The binder covers a mostly helical face of a DNA transformation protein from Polymorphobacter. A helix running through E95, E99, G102, L103, A106, R109 and R110 crosses this surface. On one side lie the nonpolar L17, L33 and L36, and on the other are a loop carrying D52 and A53 and a helix carrying R57 and E61.

Target sequence: MTRPAMTDWLEEALAPLGQIKVGAMFGGFGVSLDGLAFGLVADDLLYLKCDDATEARFVAEGLAPFAYEKAGVMVAQNRRGRYRRAPDAAMDDAEVLREWAGLALAAARRVKRPAGPRRGPRSSLSRPW

The binder is an antibody Fv, and its starting sequence is: VH: EVQLVQSGAEVKKPGESLKISCKGSGYTFTKYYIHWVRQAPGQRLEWMGSIFAGSGKPAYNQKFKDRFVFSLDTSVSTAYLQISSLKAEDTAVYYCARQRLLYLDYWGQGTTVTVSS VL: DIQMTQSPSSVSASVGDRVTITCSASQGIFGFLNWYQQKPGKAPKLLIYHSSNLQSGVPSRFSGSGSGTDFTLTISSLQPEDFATYYCQYVESDTGTFGGGTKLEIK

Folding the sequences together gives this model.
């Protein structure tokens, strides 16, 4: 498995917030900070966790939801959590990345549950993740 | 040049209603949250809640879920705080502030509200 | 809900003194703690965002540090215009908890 090209950037830019881990999973990579999952990388694009409290901000910036193809139809999994694109500027500006990651971490914290097998976009193929 | 300008001071009696305005200028109003913050005389800052100017979706501190309503008129880049059934304890300065992602970078000048018999 | 505990509640100090104010969050907030200054009769003013970043126009005698749950604001050499009340805050889309404030007074 080849790590995403952005992994070094994520680790460097987010280091002031805590320890970043990028771990392989089906169809991409999960991103966590101090054990709190808040992002994913698919096709070299960063997606950030959002919830009812933060999603309107992503929508206002035109940031697309994470979706995958199932049986010829694009599906956005909402049972395991919602993810939306990080702004493109986050790949060039550490302050932008930290601010948007902060929103994702806040959304992730509101659940306050241990990570376990998930059937989100990744689990629509009947795999734990 | 970012500014938040609030409406003027209010003197009211218990049971009346009021509506405070907060007009934003110098930025794209609909891309930001506006927060409302209360400060009773001699007291600490108290967070009341927020509204996203792009959607009109409010979030309230549980303490302020009744009698307090946030609203917008995006055509004039203005947020509103409406308080109904005023009580003496509503006497305070009310501030609006703009949220940049995870901090409040610009504040209105405050609106002093006095509720007395 | 995230609670912010700020101390001390007041400080009596002289011009030229070093002053340190602390703020503790009831849960980890990573580094997203902000500091505001408020003078009597005025709106609060942002001093420091995200623990340690000085807002434009804030004198370099102000500094902040901390991450996780414990944060500090330091004024390295107190000036007459620094006598004010200081607040810490964590804010996001649906929360905006302030600390109780620290009133900094002339000794």
């Amino acid at each position: 498995m080849t790590r995403p090209a952005m992994t070094d950037w994520l680790e460097e830019a987010l280091a002031p917030l805590g320890q970043i881990k990028v771990g392989a999973m089906f169809g991409g990579f999960g991103v966590s900070l101090d054990g709190l999952a808040f992002g994913l990388v698919a096709d070299d694009l960063l997606y950030l966790k959002c919830d009812d409290a933060t999603e309107a901000r992503f929508v206002a910036e035109g940031l697309a939801p994470f979706a995958y193809e199932k049986a010829g139809v694009m599906v956005a999994q909402n049972r395991r959590g919602r993810y939306r694109r990080a702004p493109d500027a986050a790949m060039d500006d550490a302050e932008v990345l930290r601010e948007w990651a902060g929103l994702a971490l806040a959304a992730a914290r509101r659940v306050k549950r241990p990570a376990g097998p998930r059937r989100g976009p990744r689990s629509s193929l009947s795999r734990p993740w | 040049e970012v500014q938040l300008v609030q409406s003027g001071a209010e003197v009211k009696k218990p049971g009346e209603s009021l509506k405070i305005s907060c007009k934003g200028s110098g930025y794209t109003f609909t891309k930001y949250y506006i927060h409302w913050v209360r400060q009773a005389p001699g007291q600490r800052l108290e967070w009341m809640g927020s509204i996203f100017a792009g959607s009109g979706k409010p979030a309230y501190n549980q303490k302020f879920k009744d009698r307090f309503v946030f609203s917008l008129d995006t055509s004039v880049s203005t947020a509103y705080l409406q308080i109904s059934s005023l009580k003496a304890e509503d006497t305070a300065v009310y501030y609006c502030a703009r949220q940049r992602l995870l901090y409040l970078d610009y504040w209105g000048q405050g609106t002093t509200v006095t509720v007395s018999s | 809900d995230i609670q912010m505990t700020q101390s001390p509640s007041s400080v009596s100090a002289s011009v030229g003194d070093r002053v340190t104010i602390t703020c503790s969050a009831s849960q980890g907030i990573f580094g997203f703690l902000n500091w505001y200054q408020q003078k009597p009769g005025k709106a609060p003013k942002l001093l420091i965002y995200h623990s340690s970043n000085l807002q434009s126009g804030v004198p370099s005698r102000f500094s902040g540090s901390g991450s996780g749950t414990d944060f500090t604001l330091t004024i390295s050499s107190l000036q007459p215009e620094d006598f004010a009340t200081y607040y810490c805050q964590y804010v996001e889309s649906d929360t905006g908890t302030f600390g109780g404030g620290t009133k900094l007074e002339i000794k």

Binder residues are marked VH or VL and numbered sequentially along each chain, without an antibody numbering scheme. All structures and binding outcomes here are computed, and none was measured in a lab. A script chooses the mutations, and each mutant is built on and compared with the baseline, the best design so far.

## Mutant 1: VL position 30

Q: VL F30, in CDR-L1, rests against target L33, L36 and L105. What happens when F30Y adds a hydroxyl?

A: Predicted binding is essentially unchanged, so the baseline stays. The tyrosine keeps target L33 and L105 but lets go of L36, and VL Y90 loses a hydrogen bond to target R109. Either aromatic ring seems able to cover these leucines.

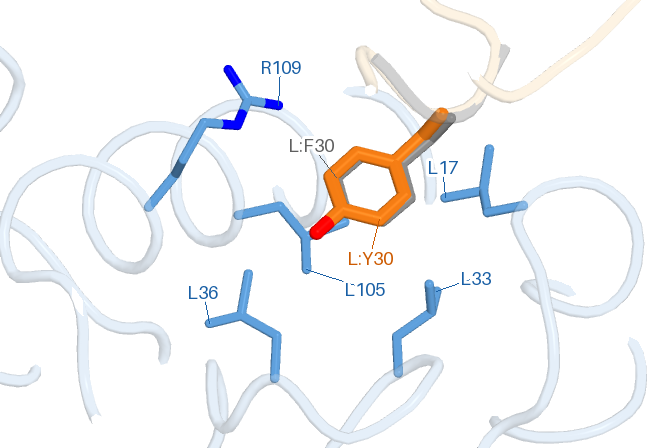
VL F30Y beside target L17, L33, L36, L105 and R109, with the old side chain in gray, the new one in orange and target residues in blue. These views use one predicted model apiece and draw its polar contacts as dashes; a bond that most other predictions lack is treated as absent in the text.

## Mutant 2: VH position 32

Q: VH Y32, in CDR-H1, has no consistent contact with the target. How does Y32E fare?

A: Computed binding holds level, and the mutation is dropped. The glutamate forms a salt bridge with target R57, while VH Y33 gains contact with R57 and VL D94 with target R110. The cost of stripping water from the charges may cancel what the bridge earns.

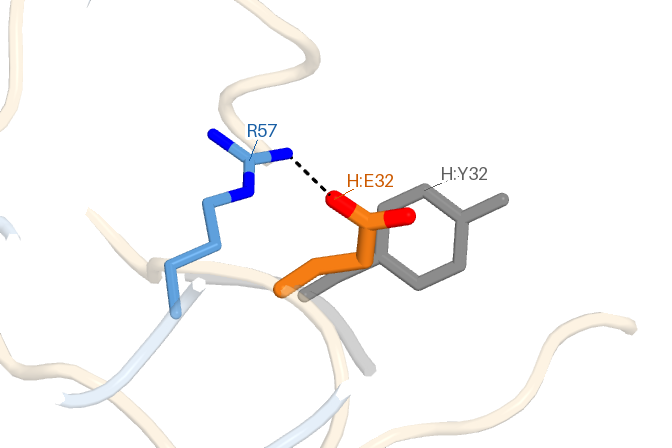
VH Y32E with target R57.

## Mutant 3: VL position 94

Q: VL D94, in CDR-L3, forms a salt bridge with target R110. What does the neutral replacement D94N do?

A: The modelled interface is about as good as before, and the baseline stands. The asparagine only grazes target A53. VL S93 trades its hydrogen bond to the A53 backbone for one to R110, perhaps compensating for the lost bridge, and VH L102 slips off target L103.

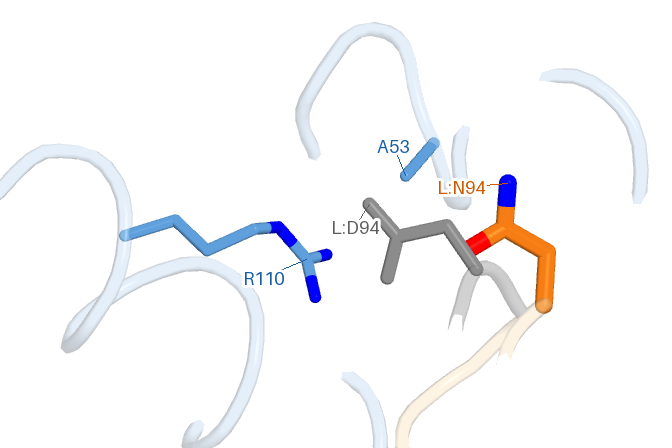
VL D94N with target A53 and R110.

## Mutant 4: VH position 33

Q: VH Y33, in CDR-H1, hydrogen bonds to the backbone of target A53. What follows from Y33W?

A: Predicted binding is stronger, and this mutant becomes the baseline. The tryptophan gives up the hydrogen bond and lies against target R57 and L103. VH L101 and L102 lose touch with L103, and VL S93 loses its own bond to A53. A broad indole suits both an arginine side chain and a leucine, which probably outweighs those losses.

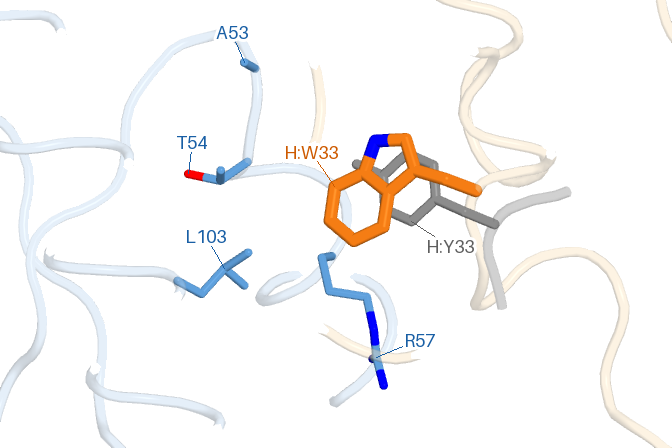
VH Y33W with target A53, T54, R57 and L103.

## Mutant 5: VL position 90

Q: In this baseline, VL Y90 of CDR-L3 just brushes target A106. What is the effect of removing its hydroxyl with Y90F?

A: Computed binding goes down sharply, so the tyrosine stays. The phenylalanine makes no lasting target contact, and VH R100 and L101 move away from target R57. These changes hardly explain so large a drop. The hydroxyl reaches target R109 in the starting design and may help position the loop, but that is conjecture.

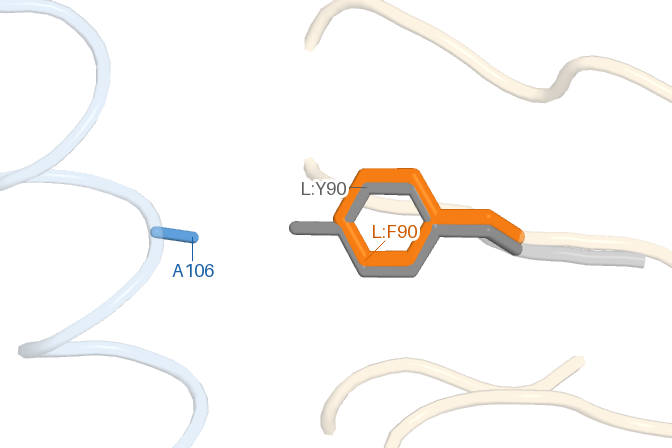
VL Y90F with target A106.

## Mutant 6: VH position 32

Q: With tryptophan now next door, VH Y32 lightly touches target R57. How does Y32E behave in this setting?

A: It is computed to be neutral and is not kept. The salt bridge with R57 forms again, while VH L101 shifts its contact from R57 to target L103. In both backgrounds, this charge pair brings no evident net gain.

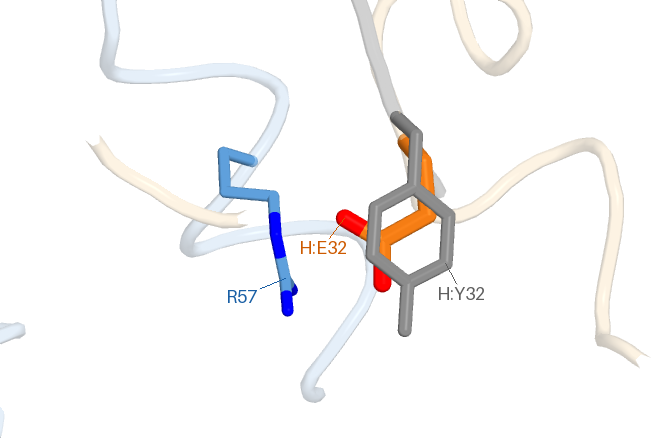
VH Y32E with target R57.

## Mutant 7: VH position 103

Q: VH Y103, in CDR-H3, hydrogen bonds to target E99. What comes of Y103R?

A: Predicted binding stays about where it was, as does the baseline. The arginine makes a salt bridge with E99, and VH R100 is no longer near the like charge of target R57. One polar contact may simply be standing in for another.

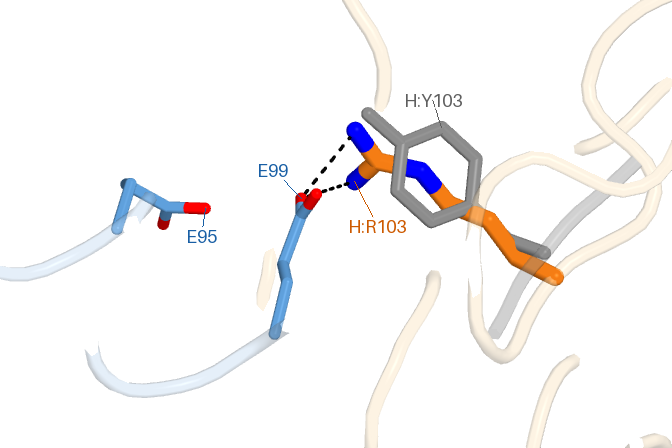
VH Y103R with target E95 and E99.

## Mutant 8: VL position 30

Q: VL F30 still covers target L33, L36 and L105. How does the design respond to F30E?

A: The modelled interface deteriorates severely, and the mutant is discarded. The prediction cannot place the binder reliably, so there are no new contacts to read. Since tyrosine is tolerated, the likely trouble is losing the ring and putting a charge against leucines.

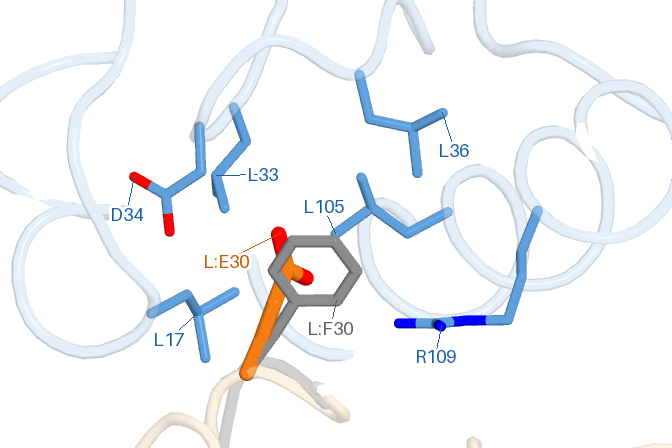
VL F30E, overlaid on the baseline's pose, with target L17, L33, D34, L36, L105 and R109.

## Mutant 9: VH position 102

Q: VH L102, in CDR-H3, sits against target G102. What does L102M change?

A: The mutation is computed to be favorable and joins VH Y33W in the baseline. Methionine touches both target G102 and L103. VH L101 also regains L103, and VH R100 is no longer close to target R57. Glycine leaves room on the helix surface, and a flexible, unbranched side chain plausibly fills it better.

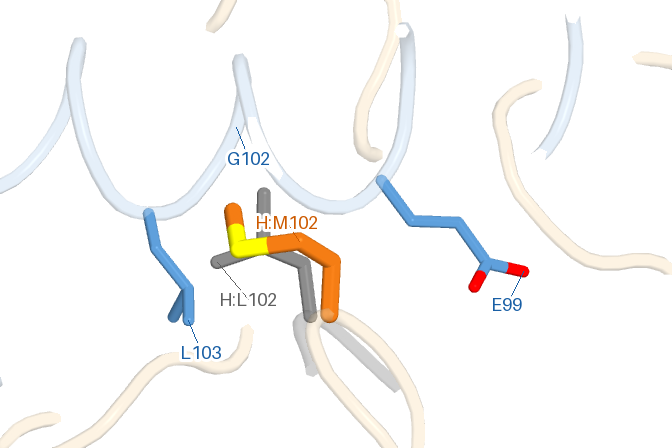
VH L102M with target E99, G102 and L103.

## Mutant 10: VL position 30

Q: VL F30 contacts target L33, L36 and L105 in the new baseline too. What does F30Y do here?

A: Computed binding barely moves, and phenylalanine is retained. The tyrosine exchanges target L36 for L17, and VH K57 gains contact with target D52. Again the ring appears to matter more than the hydroxyl.

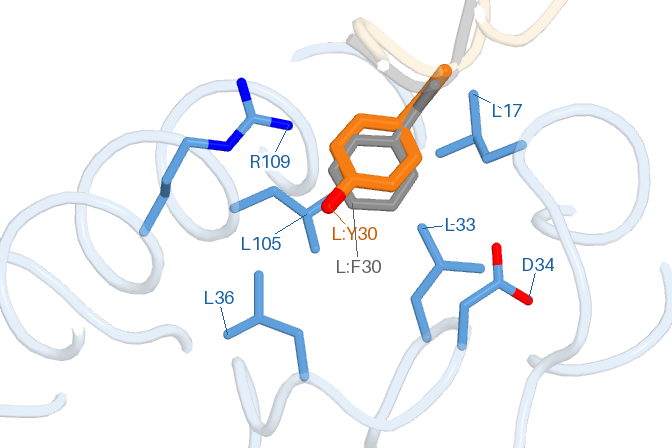
VL F30Y with target L17, L33, D34, L36, L105 and R109.

## Mutant 11: VH position 101

Q: VH L101, in CDR-H3, nestles among target R57, E99, W100 and L103. What is the result of L101K?

A: Predicted binding is far weaker, so leucine stays. No trustworthy bound arrangement emerges. Although target E99 offers an opposite charge, lysine would probably bury its amine near W100 and L103, with the positive R57 close by.

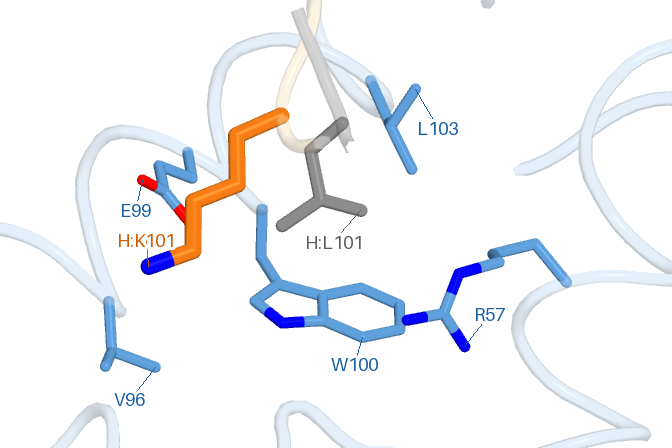
VH L101K, overlaid on the baseline's pose, with target R57, V96, E99, W100 and L103.

## Mutant 12: VH 31 and 57, VL 93

Q: VH K31 hydrogen bonds through its backbone to target R57, and both touches and forms a salt bridge with target E61. VH K57, in CDR-H2, skims target D52, and VL S93 contacts target A53. How does VH K31R/K57T with VL S93T perform?

A: The combination is computed to be unfavorable and is set aside. VH R31 keeps the hydrogen bond and salt bridge but loses the close packing with E61. VH T57 has no regular partner, and VL T93 still meets A53. VH W33 also loses target L103, and VL D94 packs less closely with target R110. Looser packing may be the cause, but no single mutation can be blamed.

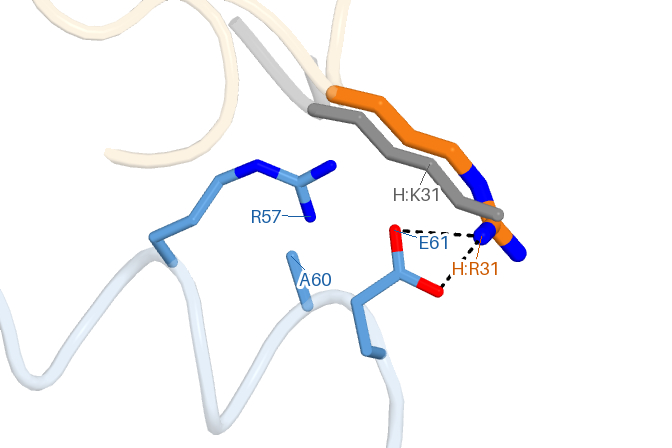
VH K31R with target R57, A60 and E61.

## Mutant 13: VL 31, 50 and 93

Q: VL G31, in CDR-L1, makes only glancing contact with target L17. VL H50, in CDR-L2, hydrogen bonds to target E95 and leans on E99, while VL S93 touches target A53. What does VL G31I/H50N/S93P do?

A: The modelled interface improves, and all three mutations enter the baseline. VL I31 covers target P16 and L17, VL N50 hydrogen bonds to E99, and VL P93 fits against target A53, T54 and L103.

Elsewhere, VL F30 gains L17, VH Y103 settles against E99 and VL E92 forms a salt bridge with target R109. VH L101 loses target R57, and VL D94 packs less closely with target R110. Wider nonpolar coverage is a plausible reason for the gain, though the credit cannot be divided among the mutations.

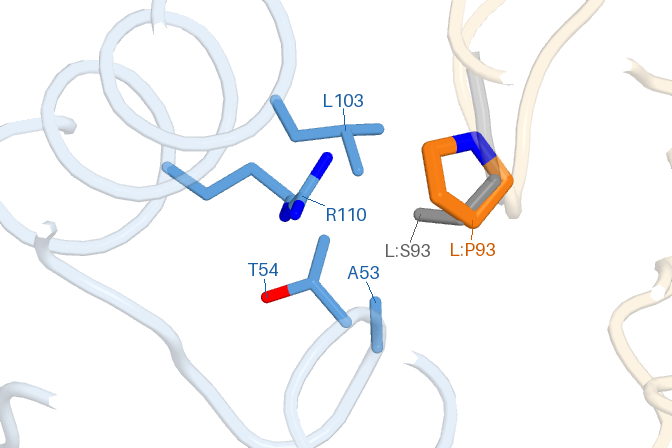
VL S93P with target A53, T54, L103 and R110.

## Mutant 14: VH position 103

Q: VH Y103 now lies against target E99. Where does Y103D lead?

A: Predicted binding is much the same, and the baseline is kept. The aspartate sits near the like charge of E99, and VH R100 loses its salt bridge to that residue. The contacts do not explain why this costs so little. With arginine also tolerated, the position probably contributes little.

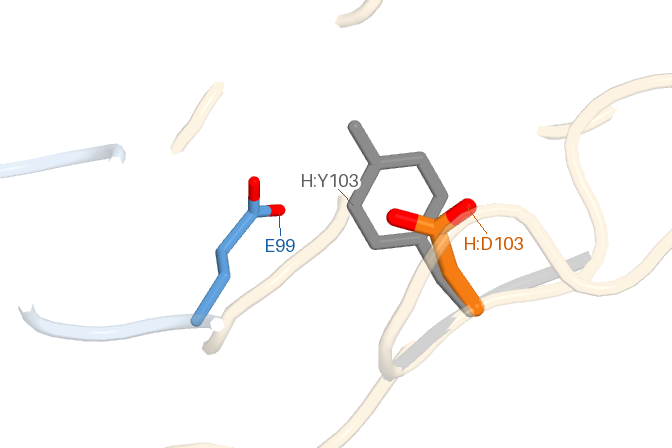
VH Y103D with target E99.

## What the target wants

The best design is mutant 13, carrying VH Y33W/L102M and VL G31I/H50N/S93P. Its interface is modelled with confidence, and its predicted binding is far stronger than at the start.

Final sequence: VH: EVQLVQSGAEVKKPGESLKISCKGSGYTFTKYWIHWVRQAPGQRLEWMGSIFAGSGKPAYNQKFKDRFVFSLDTSVSTAYLQISSLKAEDTAVYYCARQRLMYLDYWGQGTTVTVSS VL: DIQMTQSPSSVSASVGDRVTITCSASQGIFIFLNWYQQKPGKAPKLLIYNSSNLQSGVPSRFSGSGSGTDFTLTISSLQPEDFATYYCQYVEPDTGTFGGGTKLEIK

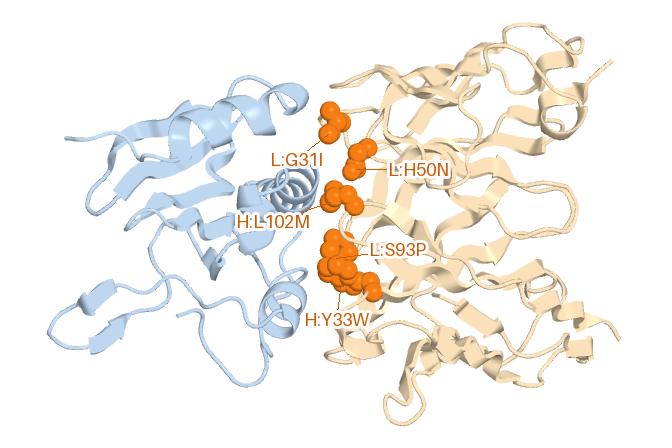
The whole final complex, with the target in pale blue, the binder in pale orange and side chains that differ from the start as orange spheres.

The predictions favor close nonpolar packing around target L103: tryptophan at VH 33, leucine at VH 101 and methionine at VH 102. On the patch around target L17, L33 and L105, they favor an aromatic ring at VL 30, either phenylalanine or tyrosine. Isoleucine at VL 31, asparagine at VL 50 and proline at VL 93 are supported only as a set, and VL 90 is best left as tyrosine.

Salt bridges link VH K31 to target E61, VH R100 to target E99, and VL E92 and D94 to target R109 and R110. Yet changing the charge at VH 32, VH 103 or VL 94 makes little computed difference. The predictions argue against charges at the packing positions VL 30 and VH 101, against removing the VL Y90 hydroxyl, and against combining VH K31R/K57T with VL S93T.